# Editing a helical minibinder against flagellar FliJ

The starting design is a 94-residue helical minibinder that lies along the helices of its target, the flagellar protein FliJ from an unclassified Ruminococcus.

Target sequence: MKKFEFSLGRIRDYKNSILDKEKSVLAGLRMEQNNIEARIKELDNYEAELNAEMREKIRVGLSVGEIKMYEFKKNNIRDEKIALNHRLEFLAASIELQQKRMEKLKQETSSYDKLEEKQRAEYNAELLKEQEQVISEFISQKLIREKTN

Starting design: MEEERALWRMAARALKKLKATLRVFRKRRKAERLDGREDESGGAEEAERAAQRFVNRDFRYLARALKKEGKKELRRMLREGRDPEEEVREERRR

Folding the sequences together gives this model.
């Protein structure tokens, strides 16, 4: 009797390796999301500092060059936040997409695992029948020898 | 359910907006160089590099997530529609 072989085992192993890679992708997306949220907070803090600096300098008087410099910096902050918010939209959708893809892969590998479990049980049952038959034949031969004796 | 299709469409739309923002950054940095107002302290040049890296990474993610037919649709969605720069300018005005 042959050893137990699960014909879909290689496909399952391949899909499990893909699932492991997809877990790393999800972790990366979430880490990037956290980084962008932290960067937005940094930009908010920096803008608050610029506003406070402007308020203090208004008392002394701002040159035209200083006004343009503050306007330039605040516009850059605004523009970066716009880009970061677009990135957050991308990440939110991508994280959900990644989760659904991983759930589908998990369902597939679980299906293969259940099939392997079923096939292994059938194999073990068949192996037991063969062992019982060998034992039964041995007992019968022993009885025949004892009768003839 | 069409949740998966809706999700990658949302991601593609966000990527389209990010590409448009990159073009705006490039135009501003070019104008600043012509005015002699280059700023090393993390101005337009660094924001442009970051946005370009984001665009490249985001495109690779969606391309890996989609089959061949989906990749063609993704490229089409990124080219179709209104001028992306106009969409970014409208958002800035808000």
């Amino acid at each position: 009797m042959k050893k137990f072989e699960f014909s879909l085992g290689r496909i399952r192993d391949y899909k499990n390796s893909i699932l492991d890679k997809e877990k790393s992708v999800l972790a990366g997306l979430r880490m990037e999301q956290n980084n962008i949220e932290a960067r937005i907070k940094e930009l908010d803090n920096y803008e608050a500092e610029l506003n406070a600096e402007m308020r203090e300098k208004i008392r002394v008087g701002l040159s035209v060059g200083e006004i343009k410099m503050y306007e330039f910096k605040k516009n850059n902050i605004r523009d970066e936040k716009i880009a970061l918010n677009h990135r957050l939209e991308f990440l939110a959708a991508s994280i959900e997409l990644q989760q659904k893809r991983m759930e589908k892969l998990k369902q597939e590998t679980s299906s293969y695992d259940k099939l392997e479990e079923k096939q292994r049980a059938e194999y073990n049952a068949e192996l037991l029948k063969e062992q019982e038959q060998v034992i039964s034949e041995f007992i019968s031969q022993k009885l025949i020898r004892e009768k003839t004796n | 359910m069409e949740e998966e299709r809706a999700l990658w469409r949302m991601a593609a739309r966000a990527l389209k907006k990010l590409k448009a923002t990159l073009r705006v950054f490039r135009k501003r940095r070019k104008a600043e160089r012509l005015d002699g107002r280059e700023d090393e302290s993390g101005g337009a040049e660094e924001a442009e590099r970051a946005a370009q890296r984001f665009v490249n990474r985001d495109f690779r993610y969606l391309a890996r997530a989609l089959k061949k037919e989906g990749k063609k649709e993704l490229r089409r969605m990124l080219r179709e529609g209104r001028d992306p720069e106009e969409e970014v300018r409208e958002e800035r005005r808000r």

The binder's first two helices supply most of the interface. Binder residues A11, A14, L15, D58, Y61 and L62 gather around target F90, while binder E3, K17 and R28 form salt bridges with target K100, E89 and D79, respectively. All structures and binding effects here come from computation, not measurement.

Each mutant is built on and compared with the parent sequence, meaning the best design so far.

## 1. L15R

Could L15R boost affinity for the target? No, predicted binding falls sharply. Binder L15, in helix 1, rests against target F90, and with arginine there the model finds no reliable pose. A charged side chain probably fits poorly beside this aromatic ring.

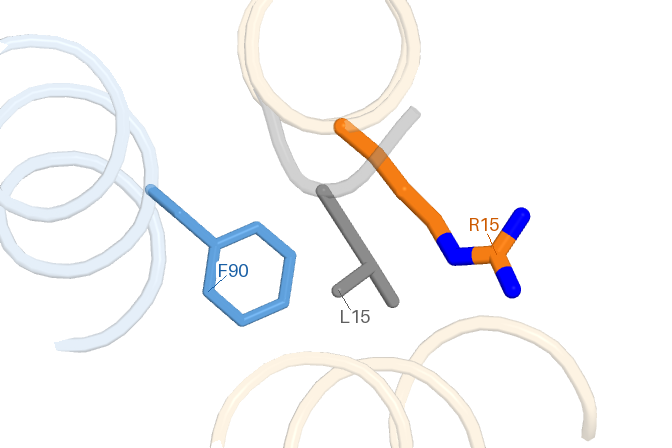
L15R beside target F90, with the old side chain in gray, the new one in orange and target residues in blue. Each close-up shows one of several predicted models, with close polar atoms joined by dashes; the text goes by what most predictions agree on, which may be fewer bonds.

## 2. F54N

Does F54N make this a weaker binder? No, it is predicted to be stronger, and the edit is kept. Both side chains touch target R87 from helix 2, but asparagine's polar amide may suit that charged neighbor better. Elsewhere, binder D58 and R92 lose their packing against target R87 and I82, respectively.

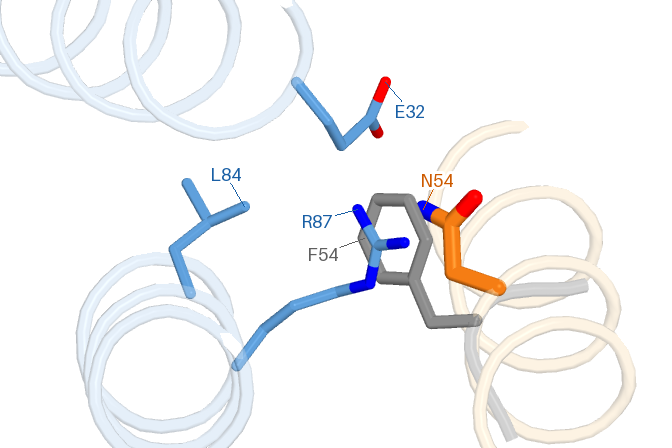
F54N with target E32, L84 and R87.

## 3. L62I

Is L62I likely to strengthen binding? No, it is expected to weaken it greatly. Binder L62 meets target F90 from helix 2, whereas the mutant has no dependable placement. Isoleucine is equally large but branches nearer the backbone, so shape appears to matter here.

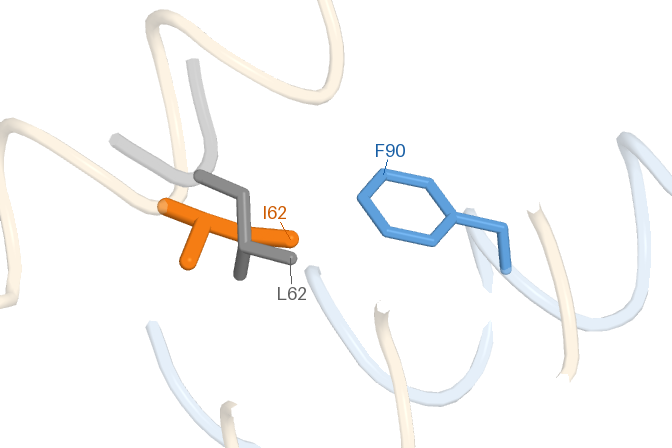
L62I beside target F90.

## 4. R92W

Would R92W make the binder better? Probably not; the prediction is much worse. In the parent sequence, binder R92 in helix 4 no longer touches the target consistently, and neither does tryptophan. The contacts do not explain this loss.

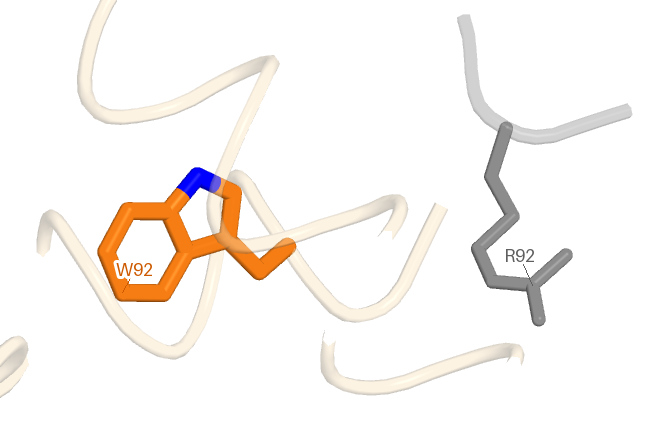
R92W, with the old binder laid onto the new pose and no target residue close enough to draw.

## 5. R37A

Could R37A tighten the binder's hold? No, computed binding drops steeply. Binder R37 in helix 2 leans on target K68, and the alanine mutant yields no trustworthy complex. Shortening the side chain may remove useful packing at this end of the interface.

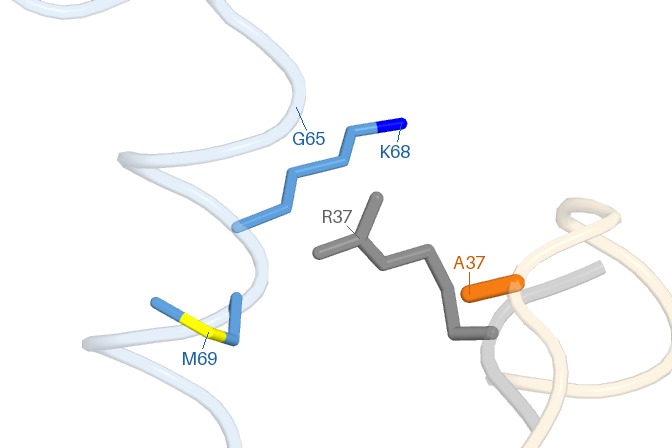
R37A with target G65, K68 and M69.

## 6. R92L

Does R92L weaken the binder? Yes, it is predicted to be far weaker. Binder R92 has no lasting target contact to lose, yet the leucine mutant cannot be placed reliably. Together with the tryptophan result, this suggests that the position disfavors hydrophobic side chains.

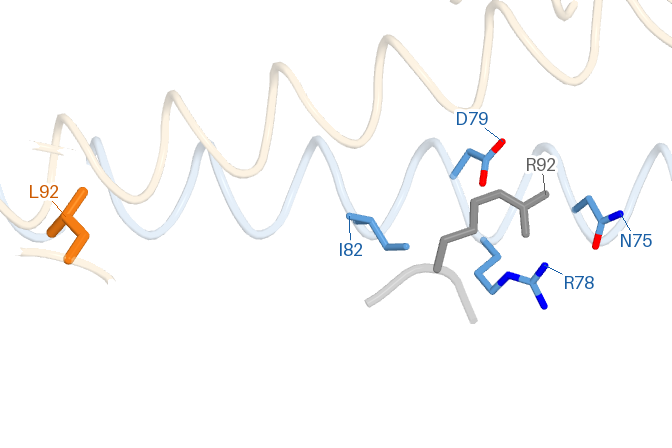
R92L laid onto the earlier design's pose, with target N75, R78, D79 and I82.

## 7. R92E

Is R92E likely to strengthen binding? Yes, modelled binding improves, and the edit joins the parent sequence. Neither arginine nor glutamate holds a target contact here, although binder E40 now packs against target F72. The benefit may be indirect, perhaps through charge balance in the binder's arginine-rich tail.

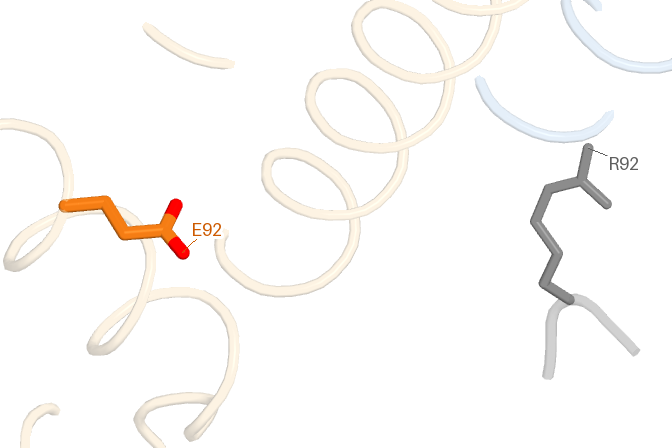
R92E, with the old binder laid onto the new pose and no target residue near enough to show.

## 8. V24F

Would V24F improve the binder? Probably not; it looks far worse in the model. Binder V24 in helix 1 only grazes target D79, and phenylalanine finds no stable partner. Binder E4 gains a salt bridge to target K104 and binder L15 gains packing with target F90, but binder E40 leaves target F72. A bulky ring may be ill suited beside the target's acidic D79.

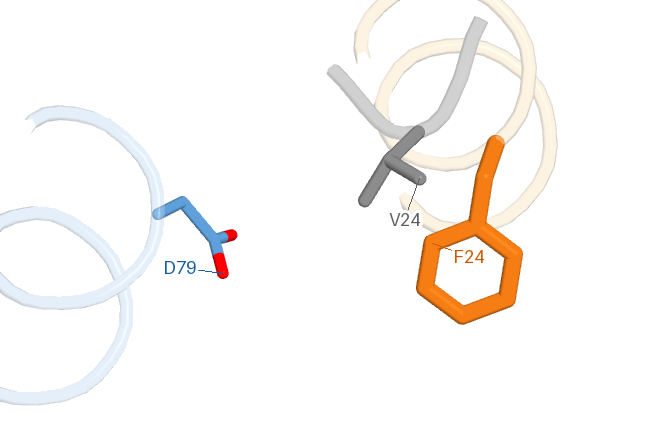
V24F beside target D79.

## 9. S41K and N54L

Could S41K with N54L raise affinity? No, predicted binding is much poorer, with no convincing pose. In helix 2 of the parent sequence, S41 brushes target F72, while N54 packs against target R87 and hydrogen-bonds to it. Leucine cannot make that bond, but the original phenylalanine docked without it, so the new lysine may also matter. The two effects cannot be separated.

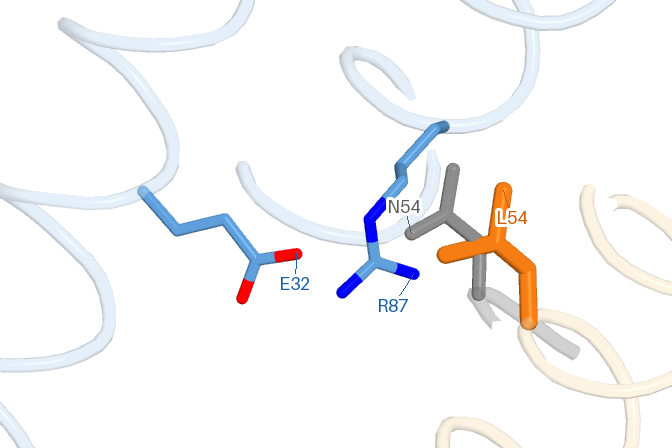
N54L with target E32 and R87.

## 10. A11F

Does A11F make binding weaker? Yes, much weaker by computation. Binder A11 in helix 1 tucks against target F90, and the mutant finds no settled arrangement. There is probably too little room for a second ring.

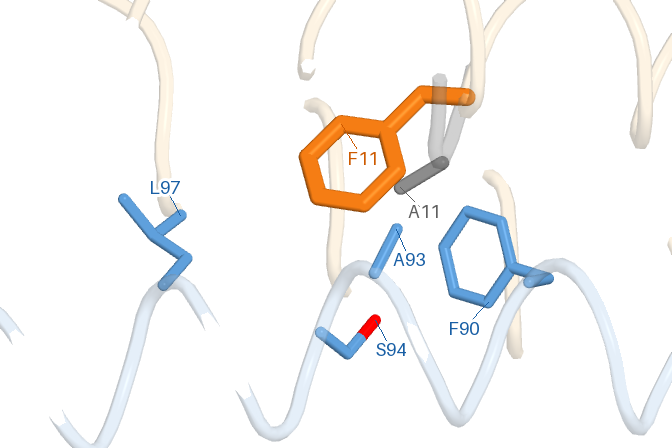
A11F with target F90, A93, S94 and L97.

## 11. A65V

Is A65V likely to tighten binding? Yes, the prediction improves, and the edit is carried forward. Binder A65 in helix 2 scarcely reaches target R101, whereas valine packs against both L97 and R101 of the target. Its extra methyl groups plausibly fill a gap. The gain comes even though binder E3 and L7 lose packing with target K100, and binder E32 with target F72.

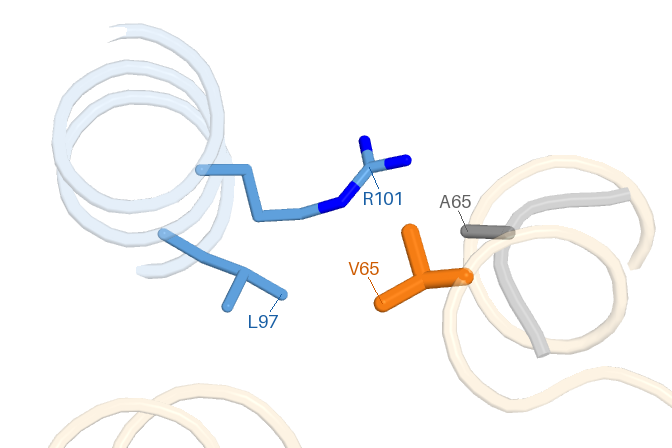
A65V with target L97 and R101.

## 12. E4S and L18K

Would E4S with L18K make a better binder? Probably not; the pair is predicted to be far worse. In helix 1, binder E4 lies against target L97, and binder L18 against target A83, H86 and R87. The mutant has no credible docking. Lysine could be repelled by target R87, and serine could give up packing, but neither edit is tested alone.

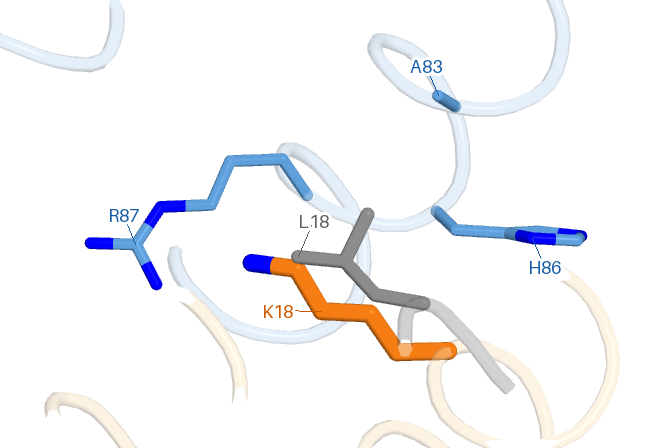
L18K with target A83, H86 and R87.

## 13. M10K and R57K

Could M10K with R57K boost affinity? Yes, binding is predicted to improve, and both edits are kept. In helix 1, binder K10 packs against target A93, which methionine hardly reached. In helix 2, binder K57 retains the salt bridge to target E32 without arginine's close approach to target R87, possibly easing repulsion. Either edit could be responsible.

Elsewhere, binder E4 gains a salt bridge to target K104, and binder F25 gains packing with target E80 and A83. Binder W8 leaves target L97, and binder T21 loses a hydrogen bond to target H86.

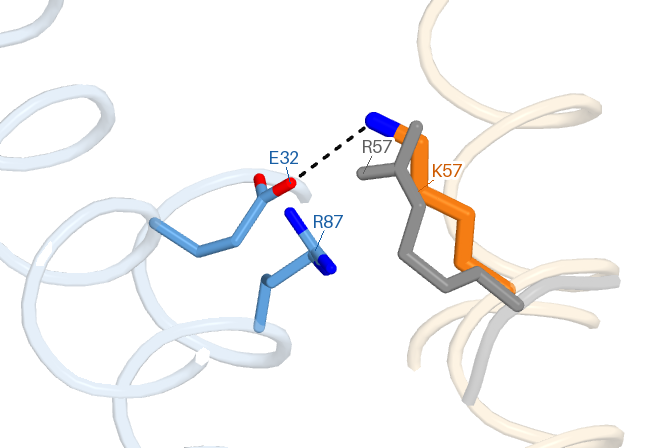
R57K with target E32 and R87.

## 14. R28G and Y61S

Do R28G and Y61S weaken the binder? Yes, predicted binding is far weaker, and no clear pose emerges. Binder R28 in helix 1 touches target N75 and pairs with target D79, despite the target's nearby R78. Binder Y61 in helix 2 contacts target V25, L29, F90, S94 and Q98, hydrogen-bonding to Q98 and the S94 backbone. The small replacements probably forfeit most of this, and glycine may loosen the helix, though each edit's share is unknown.

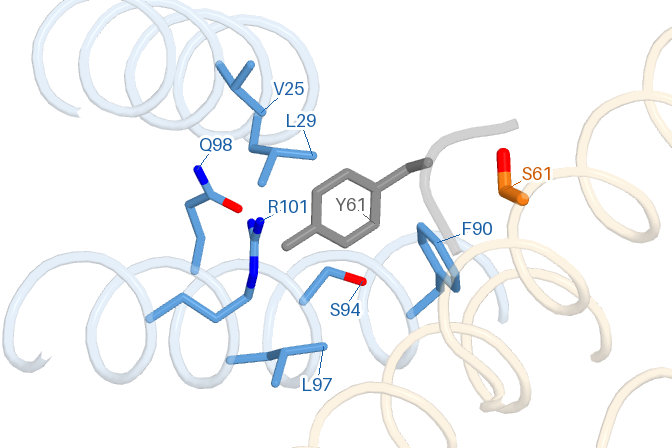
Y61S laid onto the earlier design's pose, with target residues including V25, L29, F90, S94 and Q98.

## 15. R64Y

Is R64Y likely to strengthen binding? No, it is predicted to be about neutral, so the parent sequence stays. Binder R64 in helix 2 forms a salt bridge with target E22 but sits near the like-charged target R101. Tyrosine instead packs against E22 and hydrogen-bonds to it, while binder R37 gains contact with target F72. The exchange appears roughly even.

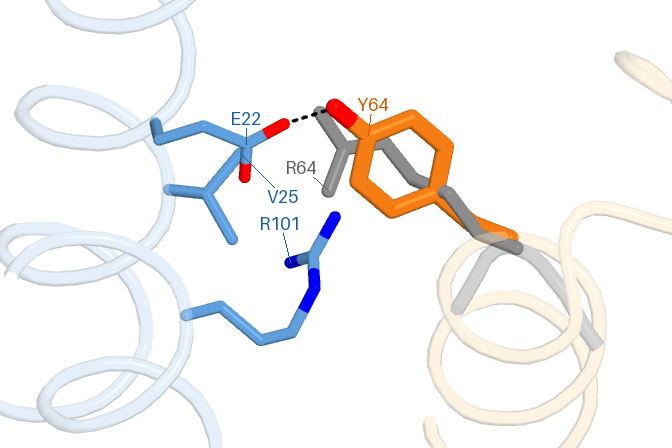
R64Y with target E22, V25 and R101.

## What this target wants from a binder

The best design is mutant 13, which carries M10K, F54N, R57K, A65V and R92E. It is predicted to bind far better than the starting design, with a confidently modelled interface.

Final design: MEEERALWRKAARALKKLKATLRVFRKRRKAERLDGREDESGGAEEAERAAQRNVNKDFRYLARVLKKEGKKELRRMLREGRDPEEEVREEERR

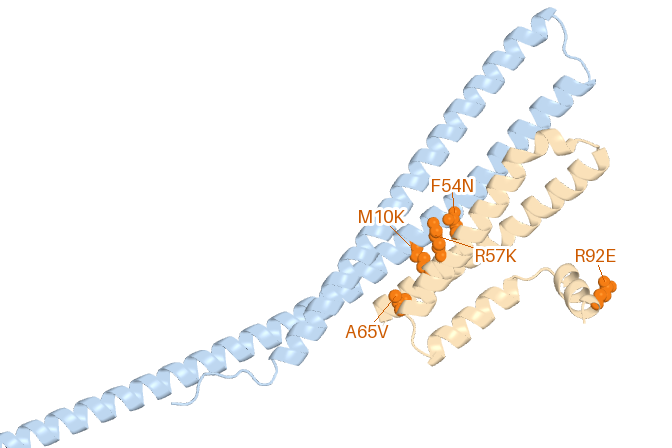
The final complex, with the target in pale blue, the binder in pale orange and side chains that differ from the start as orange spheres.

The predictions favor a closely fitted nonpolar patch around target F90, with a small alanine at binder position 11 and leucines at 15 and 62. Nearby, they favor valine at binder position 65, against target R101. Binder L18, R28 and Y61 also look worth keeping for their contacts, although each is changed only as part of a pair.

Around that patch, the predictions favor polar partners: binder N54 and D58 for target R87, and a positive side chain at binder position 57 for target E32. The binder's lysines at 10 and 57 are supported only together. Arginine is preferred to alanine at binder position 37, and glutamate does best of the residues tried at 92, despite lacking a direct contact.

The predictions argue against charge, extra bulk or altered branching beside target F90, a large ring at binder position 24, and hydrophobic side chains at binder position 92.